Scientist: The target is the tail assembly chaperone from Wphvirus: MIKSFDFNSDSENIFATMHLRLTDKGKFKLTIREYETEEKTGPNRKQTAVLDVAETHKLLYNLEKKLNEYAHRASTMTIIREYYSSNYLEGVSTWMLEDKSMFGMATLDPVDIHNVAFFKLRKFQEVINAVRIIAVRQEEMSRAKTLKK

The starting binder is: GAEEFLESYIEANEKGYSPAAARSGGLSDEQAAILRDFVDRYGAADFARLFNLASSELVNESASSKRQDLAAQLLRQLLAFMHRNPDAFAEYN

Predicted complex (target, then binder):
Amino acid sequence: MIKSFDFNSDSENIFATMHLRLTDKGKFKLTIREYETEEKTGPNRKQTAVLDVAETHKLLYNLEKKLNEYAHRASTMTIIREYYSSNYLEGVSTWMLEDKSMFGMATLDPVDIHNVAFFKLRKFQEVINAVRIIAVRQEEMSRAKTLKK
Amino acid sequence: GAEEFLESYIEANEKGYSPAAARSGGLSDEQAAILRDFVDRYGAADFARLFNLASSELVNESASSKRQDLAAQLLRQLLAFMHRNPDAFAEYN
């Protein structure tokens, strides 16, 4: 029943994957792994942002905002920061490259190195769709918990 | 300016470059102070310009792998700086 989605970063010099997953407890986990090699085997740096319902909607809003800015040929830099339980002081940033060729995403970690991934338009739209699907399911899980009381 | 900062950053970090080193390390207090000075001198708009230049250079297929990796290193430091100073960059959210 839990949905997950996987995306390869489109940049040639950063070997990254992004994994989106909804947990059994209704948390959205967004993980970026950066590998040392193009084959994406062996050592990697893993970073995960954990988002509740409100934080997931903020992320979705900002992703859709970036797509809208692309459609209206606007260029802006935007940082999205989501903070959560005391165990998850992480955030997610999104931006659009000045020439509008790619969209950047990063997991933010106040004590470690930020992981980054880049997506061309078509893949970025798929990422937005994946986040939207997770956000809907996450909200359903939250409502179901309330109704069981 | 932003262009001059990017070129100076790449030049200063070429001698210690390795792929592993470029992908490790976070935002040091020394680098945070340098970025604070940049923002104080040139403003948040020029910082945003620097961010875009680093991000664009990172994906520039005509640049060397070393240059791309150093641009990525800088981009991660800029991300960390903005993350730690959200009020200074509220206009870009």

Colleague: Every structure and change in binding we discuss is predicted, not measured.

Scientist: Assuming the R49N variant were built, would it beat the starting binder, our reference?

Colleague: Probably not; they'd be even. Binder position 49, on helix 4, makes no lasting target contact as arginine or asparagine, so its charge seems dispensable. The reference stays.

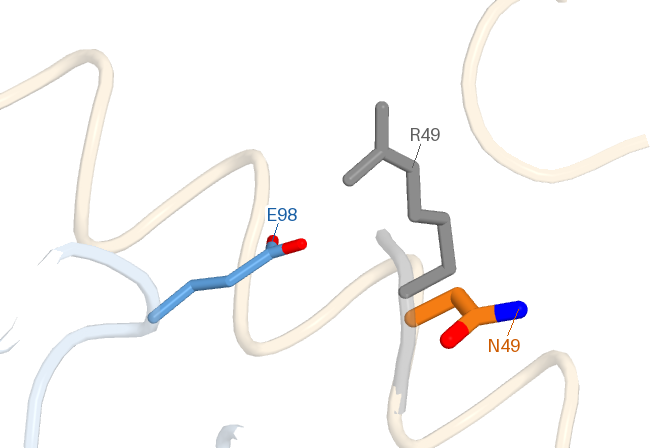
R49N is shown near target E98, with the old side chain gray, the new one orange and the target blue. Dashes in these pictures mark polar contacts in a single prediction; a bond that most other predictions lack is treated as absent in the text.

Scientist: What would you anticipate from G25V, A80L and N93L together?

Colleague: A decline in predicted binding, so they're dropped. On binder helix 5, A80 makes a backbone hydrogen bond to target H114. Leucine lies against target P110 and H114 but loses that bond. In the binder's loops, position 25 still grazes target I113, and L93 meets target Y83. The lost bond may be the cost, though no mutation is isolated.

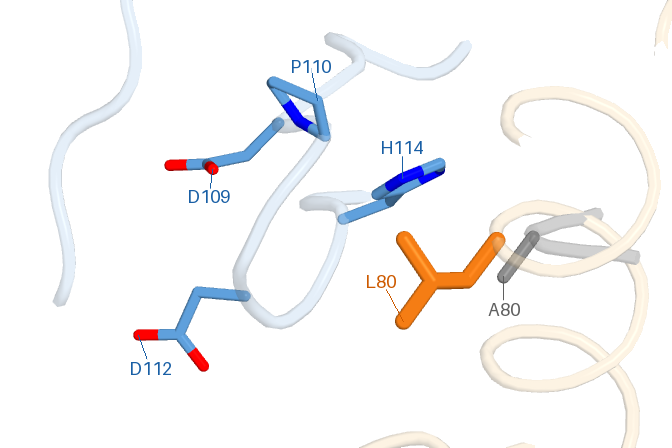
A80L is shown with target D109, P110, D112 and H114.

Scientist: What would you expect A90R to do to binding strength?

Colleague: Probably nothing. Neither residue at this binder loop position holds on to the target. Binder L79 loses its packing against target W95, without evident cost. We keep the reference.

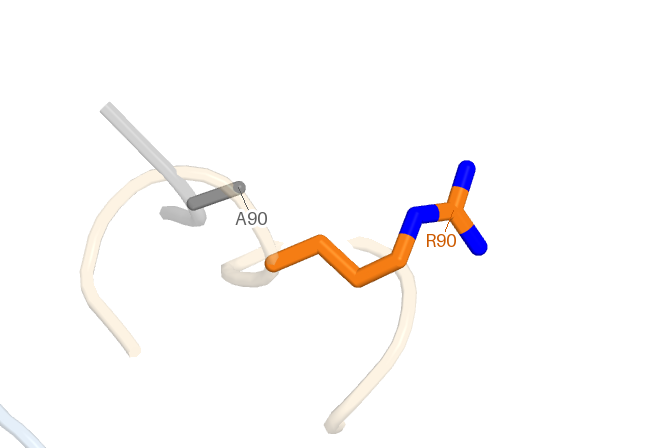
A90R is shown with no target residue close enough to draw.

Scientist: Tell me whether R49F raises binding.

Colleague: It doesn't; predicted binding is flat. The ring only brushes target M77, probably burying too little surface to matter. Binder H83 also picks up target Y84, but the reference stands.

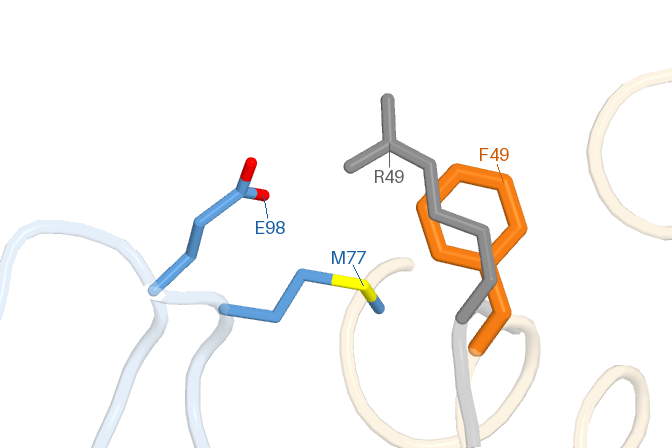
R49F is shown with target M77 and E98.

Scientist: Would a variant with F51R, S55T and E61D beat the reference?

Colleague: Probably not; it's predicted to fall far short. In the reference, binder F51 rests against target W95, while binder S55 hydrogen-bonds to W95 and touches target L97. Binder E61 lies beside target E12. The variant has no reliable placement, so its contacts are unknown. Putting a charge where an aromatic ring meets tryptophan could be costly, but the mutations can't be separated. None is kept.

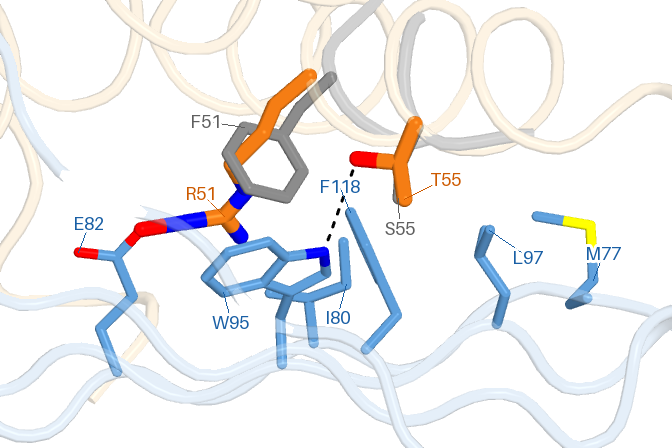
S55T and F51R are shown with target M77, W95, L97 and F118.

Scientist: If the binder carried S56I, L58N and E61R, what would you anticipate?

Colleague: A large predicted decline, so we discard them. On binder helix 4, L58 sits against target I14 and F118, and S56 skims target L97. Polar asparagine may suit those first two hydrophobic residues poorly. Binder R61 could in principle attract target E12, but no dependable bound structure emerges to check either idea.

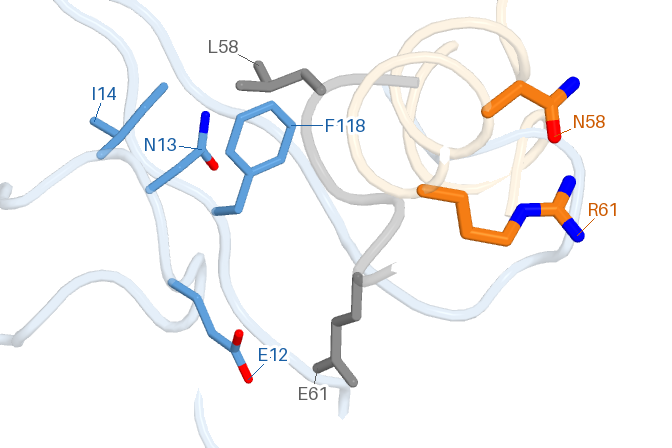
L58N and E61R are overlaid on the earlier design's pose, near target E12, N13, I14 and F118.

Scientist: What should R23K, S24A and E61Q do to binding, if anything?

Colleague: Probably nothing, so the reference holds. On binder helix 2, K23 keeps the backbone hydrogen bond to target R45 but loses arginine's bond to the backbone of target N13. Binder position 24 remains marginal. Binder Q61 replaces a like-charge pairing with a hydrogen bond to target E12, while binder V59 loses target M102. Small gains and losses may cancel.

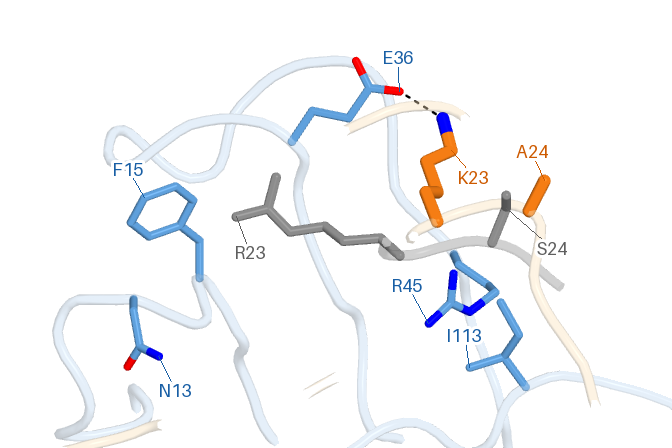
R23K and S24A are shown with target N13, E36, R45 and I113.

Scientist: Do L58P, D69N and L75Q raise binding?

Colleague: No, they lower it sharply in the prediction, and aren't kept. Proline could disrupt binder helix 4 where L58 meets target I14 and F118. On binder helix 5, D69 lightly touches target N13, and L75 grazes target W95 and F118, aromatic neighbors that may suit glutamine poorly. The variant can't be placed with confidence, so these are inferences.

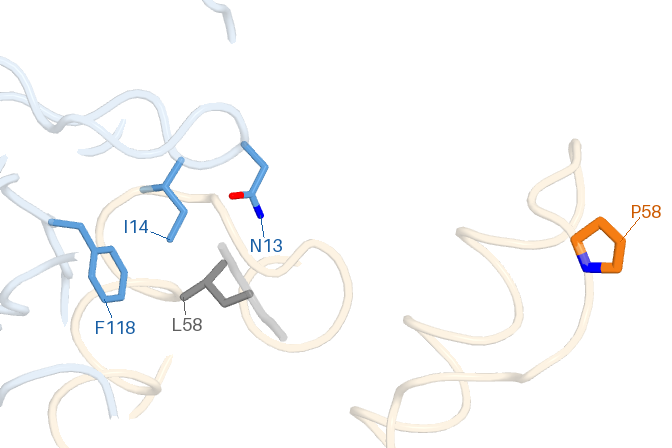
L58P is overlaid on the earlier design's pose, near target N13, I14 and F118.

Scientist: Assuming a variant with A48V, N52Q and N93S were built, would it bind better than the reference?

Colleague: Most likely, yes; it's predicted to, and becomes the new reference. On binder helix 4, N52 hardly reaches target M96. Glutamine, one carbon longer, hydrogen-bonds to the target backbone at M96 and E98 and lies against L97 and E98. Binder V48 loses alanine's contact with target M77, and binder S93 only skims target I80 and R81. Glutamine's reach is a plausible explanation, but this round doesn't isolate it.

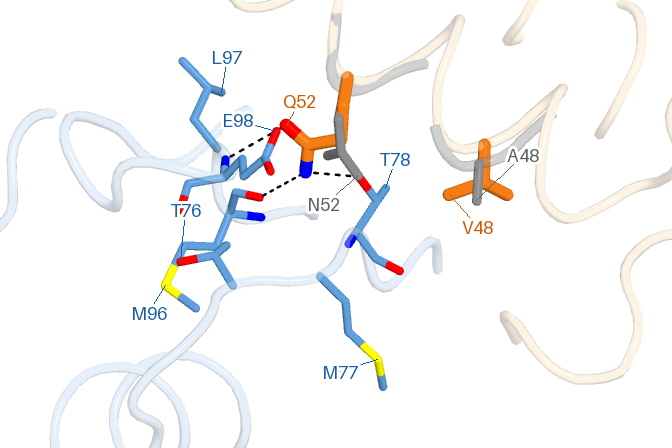
N52Q and A48V are shown with target M77, M96, L97 and E98.

Scientist: What outcome would you anticipate for R23F?

Colleague: An improvement in predicted binding. In the current reference, binder R23 offers only a backbone hydrogen bond to target R45. Phenylalanine keeps it and nestles against target E34, Y35, E36, P43, N44 and R45. Binder A20 gains a backbone hydrogen bond to target E36. Even charged residues have carbon-rich stretches, and a rigid ring probably covers them better than flexible arginine or lysine. R23F joins the reference.

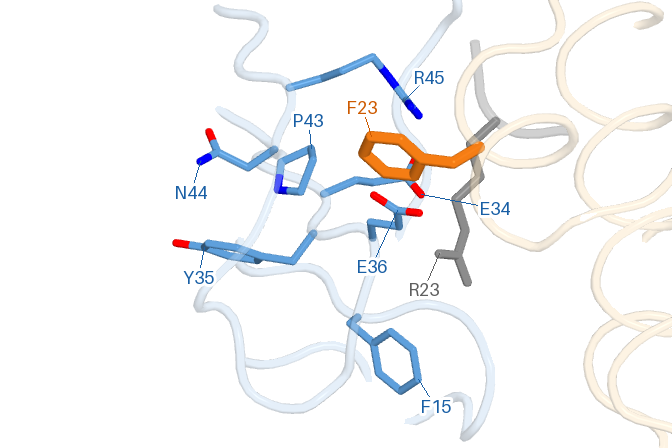
R23F is shown with target E34, Y35, E36, P43, N44 and R45.

Scientist: How would you expect S65K to affect binding strength?

Colleague: Probably not at all. On binder helix 5, S65 has a backbone hydrogen bond with target N13, whereas lysine merely brushes target F15. Binder Q68 gains a backbone bond with N13, and binder H83 engages target L89, perhaps compensating. Serine stays.

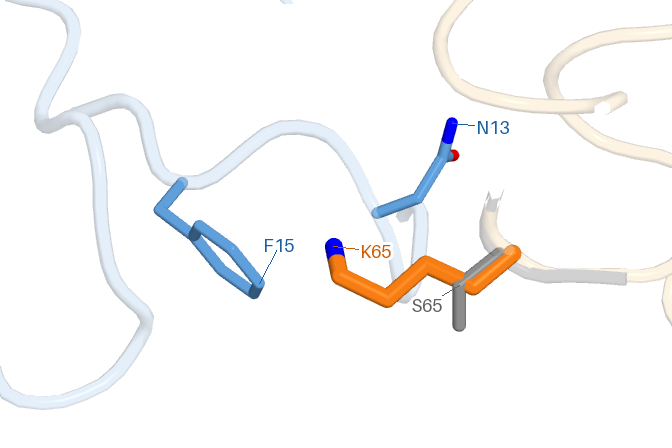
S65K is shown with target N13 and F15.

Scientist: Say whether G26K, V39L and D69N raise binding.

Colleague: They don't; computed binding is level. In a binder loop, K26 makes fuller contact with target I113 than glycine does, but binder N69 loses aspartate's hydrogen bond to target N13. Position 39, on binder helix 3, has no stable contact either way. Binder V59 gains target L97, while binder H83 loses target P110. It looks like an even trade, and the reference is unchanged.

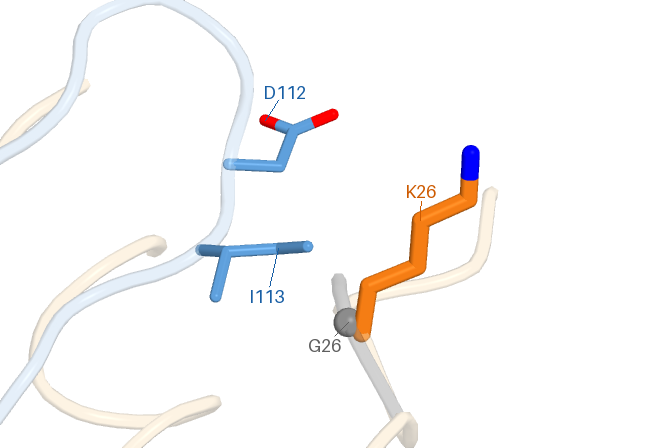
G26K is shown with target D112 and I113.

Scientist: Would an A90E variant beat the reference?

Colleague: Probably not; they're predicted to tie. Like alanine and arginine, glutamate finds no steady partner from this loop. Binder A80 touches target D112 and binder R84 forms a salt bridge with it, while binder H83 loses target P110. Those shifts bring no net benefit, so alanine remains.

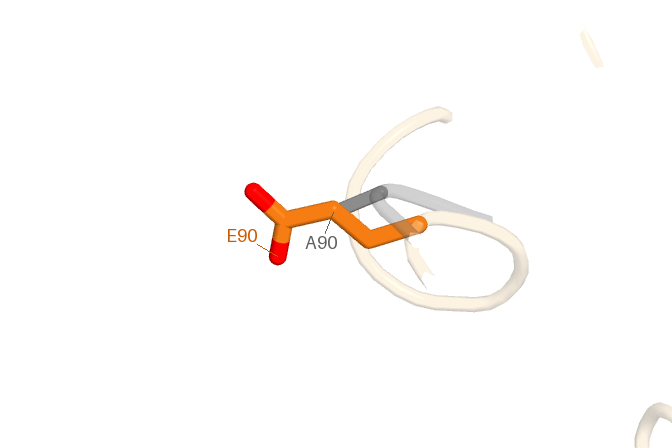
A90E is shown with no target residue near enough to draw.

Scientist: If the binder carried L58A, what would you anticipate?

Colleague: Better predicted binding, making this the reference. Leucine's packing against target I14 and F118 gives way to glancing contacts with target S11, N13 and I14, while binder A72 now settles against I14. The contacts don't fully explain the gain. Perhaps a small, helix-friendly residue lets the binder sit closer. Asparagine and proline favor helices less, although their poor outcomes involve other mutations too.

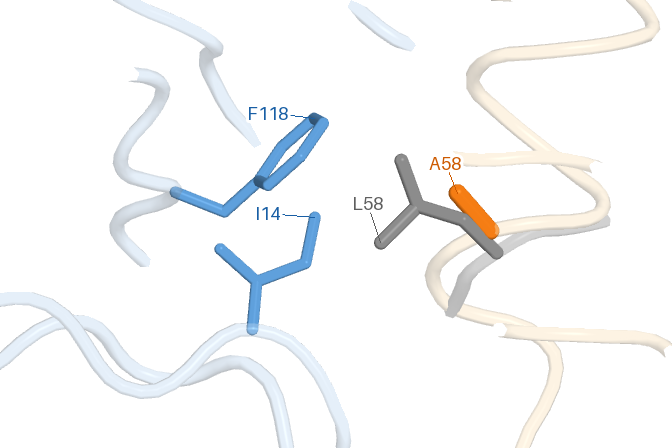
L58A is shown with target I14 and F118.

Scientist: What would you expect F23Q, S24Y and R76H to do to binding?

Colleague: Weaken it greatly, by the prediction, so the reference stays. The binder gives up the F23 ring and R76, which forms a salt bridge from helix 5 to target E34. Shorter, mostly neutral histidine is unlikely to replace that bridge. Tyrosine adds bulk where binder S24 grazes target R45 and I113. With no trustworthy bound structure and several mutations at once, the cause stays uncertain.

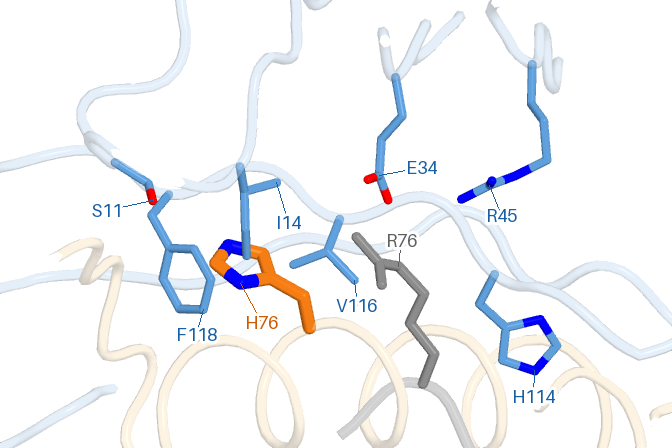
R76H is overlaid on the earlier design's pose, near target E34, R45, H114 and V116.

Scientist: Which design comes out best overall?

Colleague: The one carrying R23F, A48V, N52Q, L58A and N93S, predicted to bind far better than the start, with a confidently modelled interface: GAEEFLESYIEANEKGYSPAAAFSGGLSDEQAAILRDFVDRYGAADFVRLFQLASSEAVNESASSKRQDLAAQLLRQLLAFMHRNPDAFAEYS

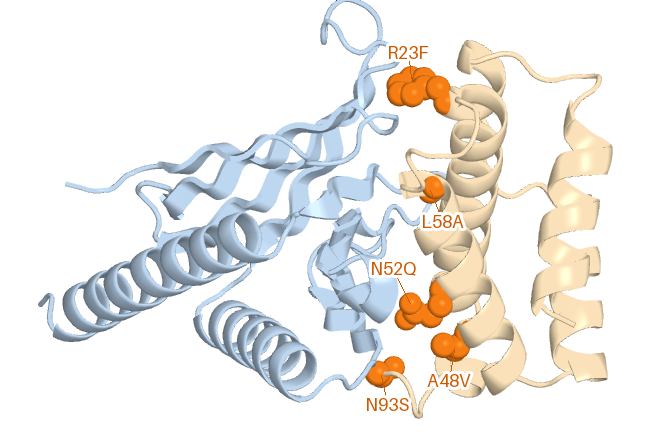
The final complex is shown with the target pale blue, the binder pale orange and side chains that differ from the start as orange spheres.

Scientist: So what does this target want from a binder?

Colleague: The predictions favor an aromatic ring at binder position 23, against target E34 to E36, N44 and R45, and a small alanine at binder position 58. Hydrophobic binder residues F51, L75 and L79 cover target W95, while binder V59 meets target M102 and F118.

Polar contacts surround that packing. Binder S55 hydrogen-bonds to target W95, binder S65 and D69 to target N13, and binder H83 to the backbone of target L89. The binder's positive R76 pairs with target E34, and its small A80 keeps a backbone bond with target H114. Binder Q52 belongs to a favorable combination, though its hydrogen bonds don't persist in the final model.

The mutations tried alone at binder positions 49 and 90 offer nothing. The predictions argue against proline in helix 4, polar replacements for the binder's hydrophobic contacts, bulk at 80 and losing R76, though each warning rests on mutations made in combination.